User: The target is ribonuclease VapC from Sphingomonas: MTIVVDASVAIKFSVEELGSAAALELIRSEPALVAPDLILTEAANAYWAMVRTSRLLMVHAEANLEDLPRYFNRLYPTGTLIKAALTIAFQLRHPVYDCVYVALAEKLGCRLMTADRKFHAKACERYPVDLLPFETDGA

The starting antibody Fv, numbered sequentially along each chain: VH: EVQLVESGGGLVKPGGSLKLSCAASGFTFDNFAMSWVRQTPEKRLEWVATISPGGSYKYYPDSVKGRFTISRDNAKNSLYLQMSSLRSEDTAMYYCARGLRGLSFFGFILYWGQGTSVTVSS VL: EIVLTQSPALMAASPGEKVTITCSVSLSVSKYGLFWYQQKSETSPKPWIYGTSKLLSGVPVRFSGSGSGTSYSLTISSMEAEDAATYYCQQSYYYTATFGGGTKLEIK

Predicted complex (target, then binder):
């Protein structure tokens, strides 16, 4: 089974936060994971923000970024997805960055897993987008 | 199927050196962090070293830091442990261990090899 | 350094008995980084429970795990002969690992 993941899911593989248990189960099951190479830029920006707010040490951010491609069976060139992503962005009235991941999922005939509840709600009726099945802490 | 086969164990005198090897098959080796874990004669499990999938980051407990070096050759699907300044307390069964994909926050060990025995004795 | 203390070190149980093995951790740790392994004589350890409470495929449902912070446990609701083994807890934090001393469980 092949699954497209976006940066909201991939960050949870290496940084403890809400949803890390579901992300652990995802990587433990060893599916075919894929993403557009845009994920590297988005993850780098997330790590940068985490370091600036003292949620992550710089040394851990560097290690996480260097090894991020190792989670994936394949990273796809973002440039090959842009035309389809722009069409999706117009249909969803949503910025193109998230729509690149949807475009890859459609191209490959598989589903996108996201941890972004707002994006999932916007996209799931028309596009193959799933929400990471994590439980909130507490009852 | 995932297979991890250790070799290179043996008898060595205190202060000596030994290099352990682990041949990996059945998975994309360079997608996984790899570890060495040892089991003492008293049956205690002790983590010995971890190396990142790309090989750039290496982690050790204080008990072996400066004496042991973990390394990998991703072209040969091989993991190594260079041990030096060996002490009697390094006597153990040494396991090659594979965790989760990537350099994940959690160092769960999904696969263990059969182990190779190291005895440090005069 | 984080220390894991398992209790008891050795125990025996009759078939059908409830078994509880504890793992005390010297500092509070993430329950998602707490794991259990089963080891039978002359074999390598096997992953058994991950993330405190999640059973690996093939692990009987009579096994369960629980805990948080500094206190964790593995429970067998009804002991069977095949459950005789040594059980190890392990914690992980940023690419390091620490194991408990083990609990040897024997069948009466």

Reply: All structures and effects on binding here come from a model, and none has been measured.

User: With H: and L: marking the antibody's heavy and light chains, and target residues unprefixed, what do H:Ser52 to Asn, H:Ile109 to Leu and L:Tyr32 to Arg do together?

Reply: This variant is predicted to bind more weakly. H:Asn52 in CDR-H2 adds a hydrogen bond to Asp67, and L:Arg32 in CDR-L1 adds a salt bridge to Glu16 while still touching Ala21. H:109 has no steady contact either way. Elsewhere, H:Tyr57 loses its bond to Glu66 and H:Leu100 leaves Ile27, but no single mutation can be blamed.

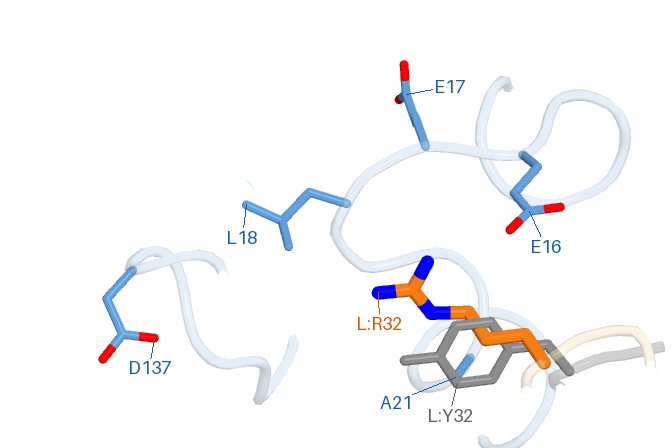
L:Tyr32 to Arg near Glu16 and Ala21, with the old side chain gray, the new one orange and target residues blue. Only one of the repeated predictions is pictured each time, with dashes for its possible hydrogen bonds; the description keeps to bonds found in a majority of the models.

User: And L:Tyr32 to Arg alone?

Reply: It is predicted to be harmful. Arginine trades packing on Ala21 for contacts that include a Glu16 salt bridge and hydrogen bonds to the Lys12 and Phe13 backbone. Heavy-chain contacts with Asp67 and Tyr71 disappear, which may outweigh those gains.

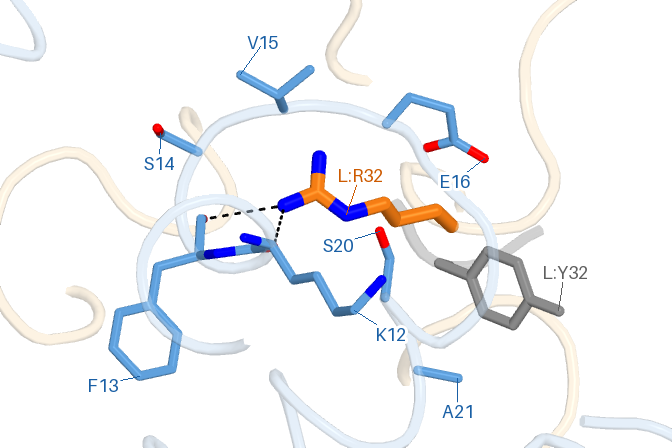
L:Tyr32 to Arg with Lys12, Phe13, Glu16 and Ala21.

User: What about L:Tyr95 to Lys?

Reply: Weaker binding is predicted. This CDR-L3 tyrosine rests against His60 and hydrogen-bonds to Asn64. Lysine keeps only the His60 contact, suggesting that the rigid ring and its hydroxyl suit this helix better than a flexible, charged chain.

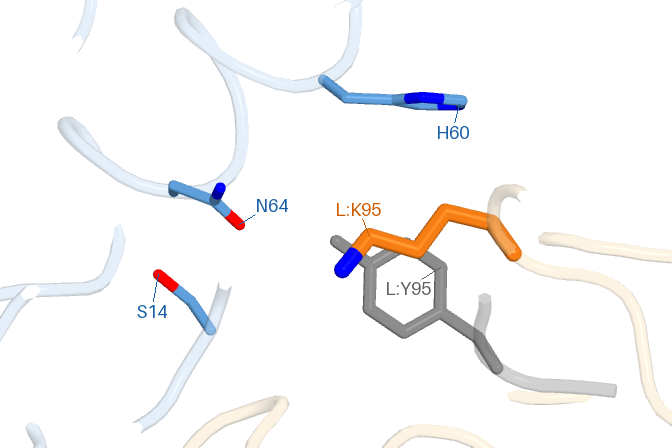
L:Tyr95 to Lys beside His60 and Asn64.

User: How do H:Ser104 to Gly, L:Leu56 to Val and L:Tyr95 to Asn fare?

Reply: The combination is predicted to be very harmful, and the model cannot place it reliably. In the parent, H:Ser104 in CDR-H3 makes a backbone hydrogen bond with Tyr71, L:Leu56 grazes Arg28, and L:Tyr95 holds His60 and Asn64. Losing that tyrosine again may contribute.

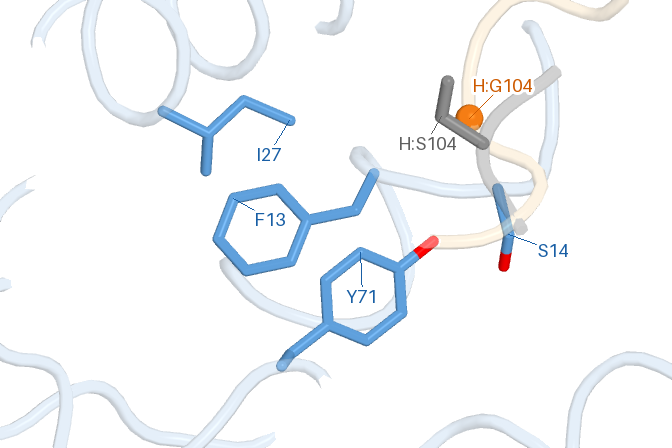
H:Ser104 to Gly near Phe13 and Tyr71.

User: What happens with L:Tyr50 to Trp?

Reply: The variant is predicted to bind more tightly and becomes the parent. Tyrosine at this framework position lies against Leu24 and Arg28 and hydrogen-bonds to Glu25 and Arg28. Tryptophan gives up the Arg28 bond but keeps the rest and also packs against Glu25. Its larger ring probably covers this helix face better.

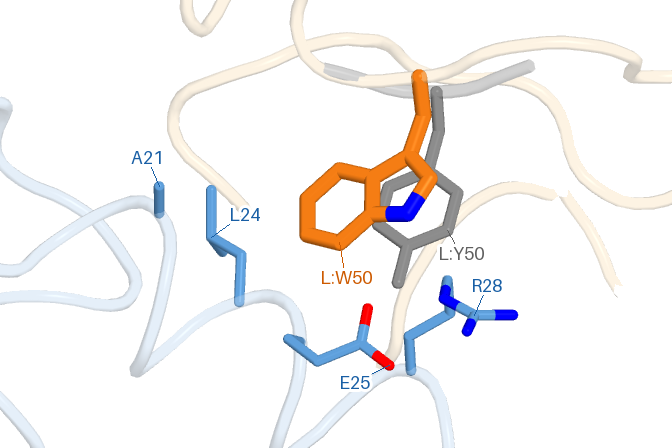
L:Tyr50 to Trp against Leu24, Glu25 and Arg28.

User: And H:Pro53 to Met?

Reply: The prediction is weaker binding than the new parent. Methionine keeps proline's CDR-H2 contacts with Asp67 and Arg70, reaches Tyr71 and adds a backbone hydrogen bond to Asp67. However, H:Arg98 loses its Glu30 salt bridge and H:Leu100 leaves Ile27, so the local gain may come at CDR-H3's expense.

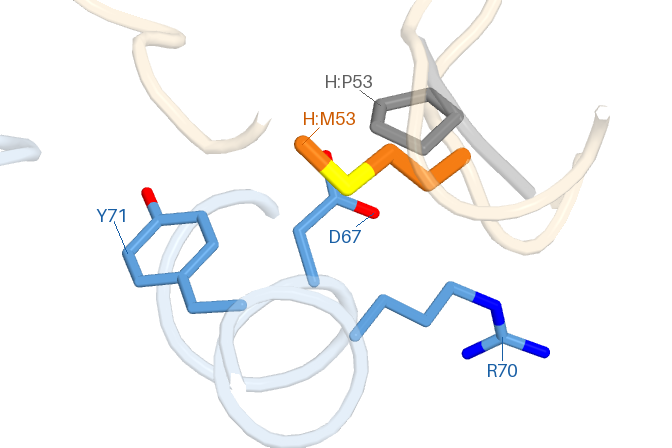
H:Pro53 to Met with Asp67, Arg70 and Tyr71.

User: What of H:Asp30 to Thr, H:Asn31 to Asp and H:Tyr57 to Leu?

Reply: Together they are predicted to bind far more weakly, with no dependable pose. Threonine cannot form the salt bridge that H:Asp30 in CDR-H1 makes with Arg70, a residue H:Asn31 only brushes. Leucine lacks the ring that H:Tyr57 lays against Ala63 and Glu66. Either loss could matter.

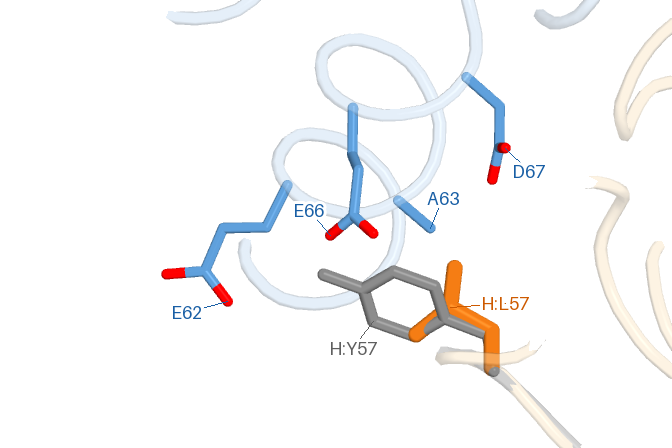
H:Tyr57 to Leu, laid onto the parent's pose, near Ala63 and Glu66.

User: How does L:Tyr32 to Arg do in the current parent?

Reply: It is again predicted to be harmful. Arginine forms salt bridges with Glu16 and Asp137 but abandons Ala21, and H:Leu100 slips off Ile27. Exposed charge pairs must compete with water, so they may not repay the loss of an aromatic ring.

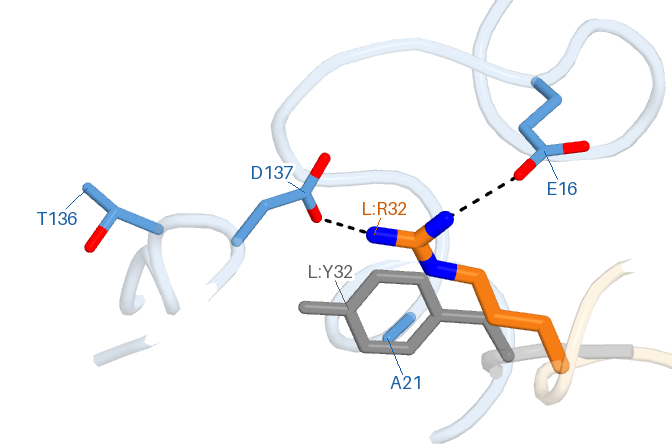
L:Tyr32 to Arg among Glu16, Ala21 and Asp137.

User: What about L:Lys54 to Tyr?

Reply: This variant is predicted to bind more weakly. Neither side chain at this CDR-L2 position steadily touches the target. H:Gly54, on the other chain, loses its backbone bond to Asp67, but the contacts offer no clear explanation.

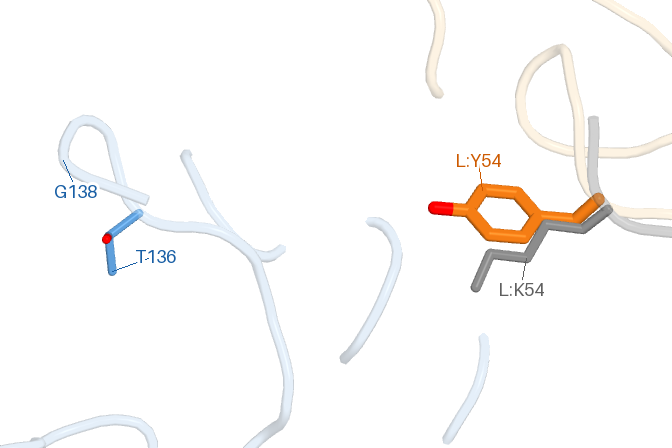
L:Lys54 to Tyr with Thr136 and Gly138.

User: And L:Tyr93 to Asn?

Reply: It is predicted to be harmless but no help, so the parent stays. This CDR-L3 tyrosine only skims Glu16 and asparagine makes no lasting contact, so there seems little to lose.

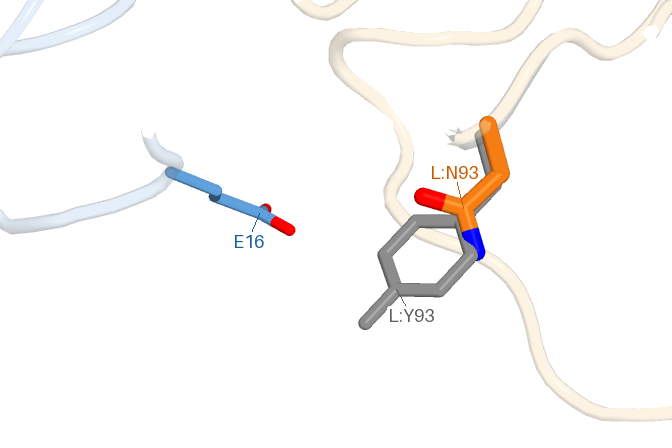
L:Tyr93 to Asn near Glu16.

User: What comes of H:Phe32 to His, H:Gly54 to Tyr and L:Ser53 to Thr?

Reply: Much weaker binding is predicted. H:Tyr54 gains contacts with Glu66 and Arg70 but loses glycine's backbone bond to Asp67, while H:His32 and L:Thr53 hardly reach the target. L:Trp50 also loses its Glu25 bond. A bulky ring may distort CDR-H2, though that mutation is not isolated.

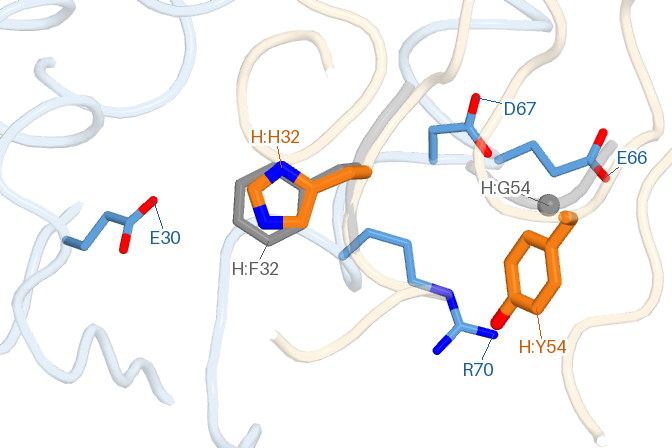
H:Gly54 to Tyr and H:Phe32 to His with Glu30, Glu66, Asp67 and Arg70.

User: How about L:Leu56 to Trp?

Reply: The mutation is predicted to be harmful. Tryptophan in CDR-L2 settles against Arg28, which leucine only grazes, but H:Leu110 loses Arg28 and H:Leu100 loses Leu24. The ring seems to displace existing packing.

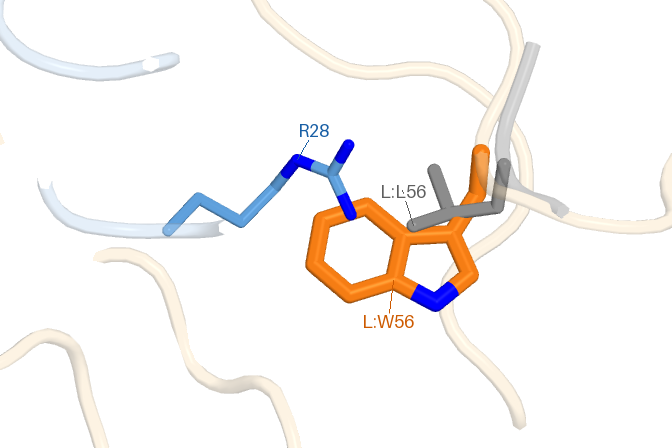
L:Leu56 to Trp beside Arg28.

User: And H:Pro53 to Lys?

Reply: Binding is predicted to be far weaker, and no trustworthy pose emerges. Proline sits against Asp67 and Arg70. Lysine could in principle pair with Asp67, but it may be repelled by Arg70, and it also removes proline's restraint on the loop.

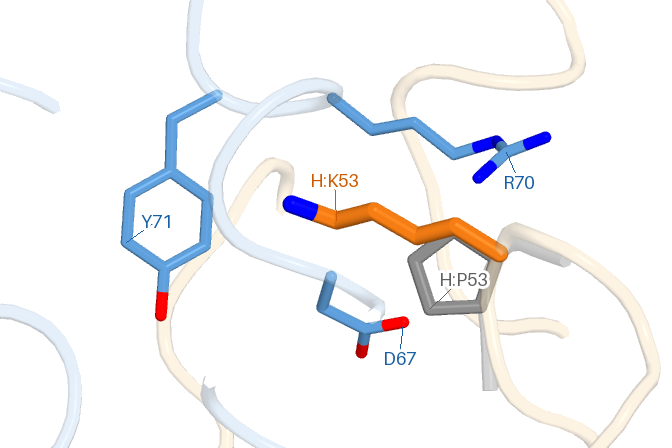
H:Pro53 to Lys near Asp67, Arg70 and Tyr71.

User: What does H:Leu100 to Asp do?

Reply: It is predicted to be very harmful. This CDR-H3 leucine nestles against Leu24, Ile27 and Arg28, whereas aspartate keeps only a salt bridge to Arg28. Putting a charge on this largely hydrophobic patch probably costs more than the bridge returns.

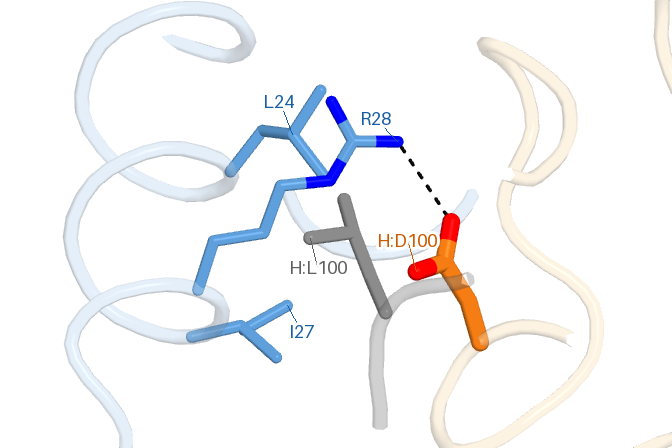
H:Leu100 to Asp with Leu24, Ile27 and Arg28.

User: What about H:Ser52 to Asn, H:Pro53 to Met and H:Ser104 to Ile?

Reply: This set is predicted to bind more tightly and becomes the parent. H:Asn52 hydrogen-bonds to Glu66 and Asp67, where serine scarcely reached Asp67. H:Met53 again adds Tyr71 packing and a backbone bond to Asp67, and neighbouring residues gain contacts with His60, Glu62 and Glu66. H:Ile104 loses serine's bond with Tyr71 and has no steady contact.

A more extensive CDR-H2 grip may explain the gain. Since methionine alone is predicted to be harmful, the credit belongs to the combination.

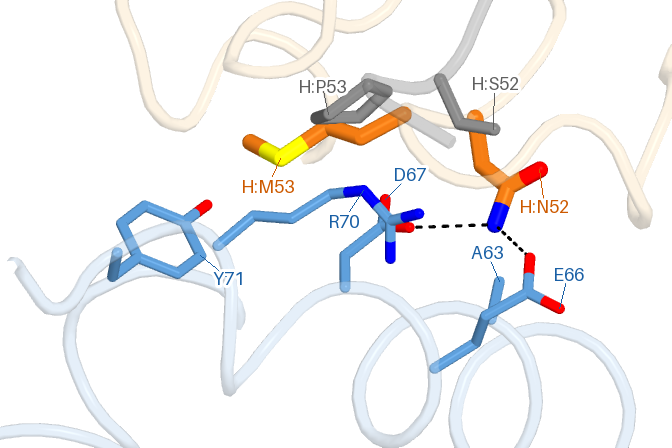
H:Pro53 to Met and H:Ser52 to Asn with Glu66, Asp67, Arg70 and Tyr71.

User: How do H:Tyr57 to Val, H:Arg101 to Glu and L:Tyr32 to Lys fare?

Reply: They are predicted to bind much more weakly than the new parent. H:Arg101 in CDR-H3 packs against Ile27 and Tyr71 and donates hydrogen bonds to the Arg70 and Tyr71 backbone, which glutamate's side chain cannot do. H:Val57 keeps Ala63 but loses Glu62 and Glu66, and L:Lys32 trades Ala21 for an Asp137 salt bridge. All three may contribute.

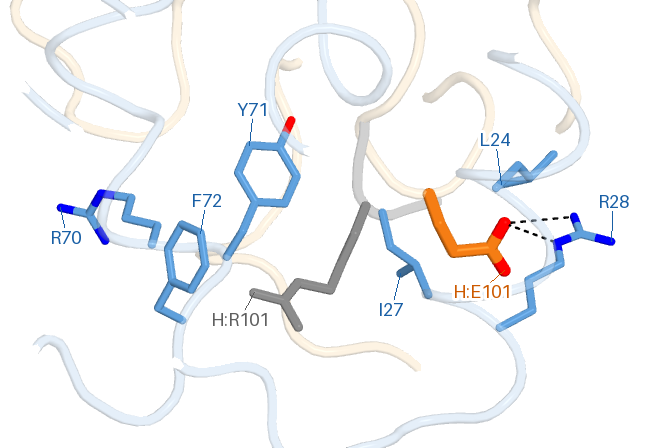
H:Arg101 to Glu near Ile27, Arg70 and Tyr71.

User: And H:Asn52 to Ser, H:Tyr57 to Gln and H:Gly102 to Val?

Reply: The prediction is far weaker binding. H:Ser52 gives up the bonds to Glu66 and Asp67, and H:Gln57 bonds to Glu66 but loses packing on it and Glu62. H:Val102 meets Phe13, Leu24 and Ile27 but lacks glycine's backbone bond to Tyr71. H:Gly54 and H:Ser56 lose backbone bonds too, suggesting a loosened CDR-H2, though the causes cannot be separated.

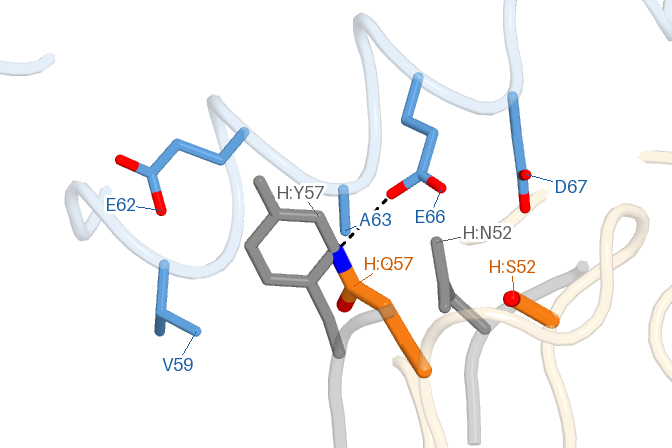
H:Tyr57 to Gln and H:Asn52 to Ser with Glu62, Ala63, Glu66 and Asp67.

User: Which design is best overall?

Reply: The one carrying L:Tyr50 to Trp, H:Ser52 to Asn, H:Pro53 to Met and H:Ser104 to Ile. It is predicted to bind far more tightly than the start, with a confidently modelled interface.

Its sequence is: VH: EVQLVESGGGLVKPGGSLKLSCAASGFTFDNFAMSWVRQTPEKRLEWVATINMGGSYKYYPDSVKGRFTISRDNAKNSLYLQMSSLRSEDTAMYYCARGLRGLIFFGFILYWGQGTSVTVSS VL: EIVLTQSPALMAASPGEKVTITCSVSLSVSKYGLFWYQQKSETSPKPWIWGTSKLLSGVPVRFSGSGSGTSYSLTISSMEAEDAATYYCQQSYYYTATFGGGTKLEIK

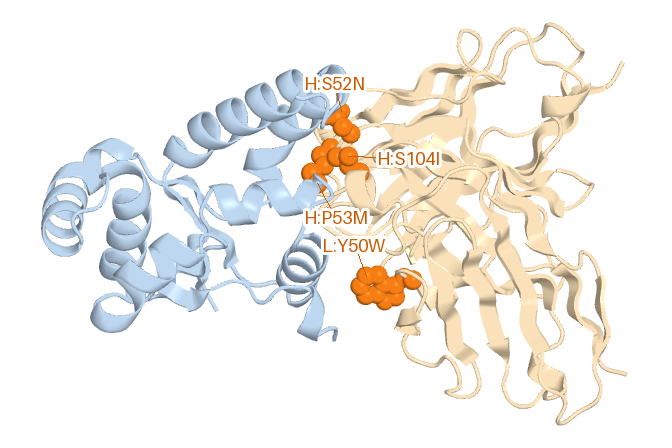
The final complex, with the target pale blue, the binder pale orange and side chains that differ from the start as orange spheres.

User: What does this target want from a binder?

Reply: The predictions favor coverage of two helical surfaces. Along Leu24 to Arg28, they favor a large aromatic at L:50 and a hydrophobic side chain at H:100. Along His60 to Tyr71, they favor tyrosine at L:95 and the combination of H:Asn52, H:Met53 and H:Ile104, with asparagine bonding to Glu66 and Asp67 and methionine reaching Tyr71.

H:Asp30 pairing with Arg70, H:Tyr57 lying along the helix, H:Arg101 bonding to the target backbone and the glycines at H:54 and H:102 also look worth keeping, although they change only alongside other mutations. L:93 appears tolerant.

The predictions disfavor replacing the packing residues at L:32, L:95, H:53 and H:100 with charged ones, even where a salt bridge forms, and adding bulk at L:56, where the new contact comes with the loss of established ones.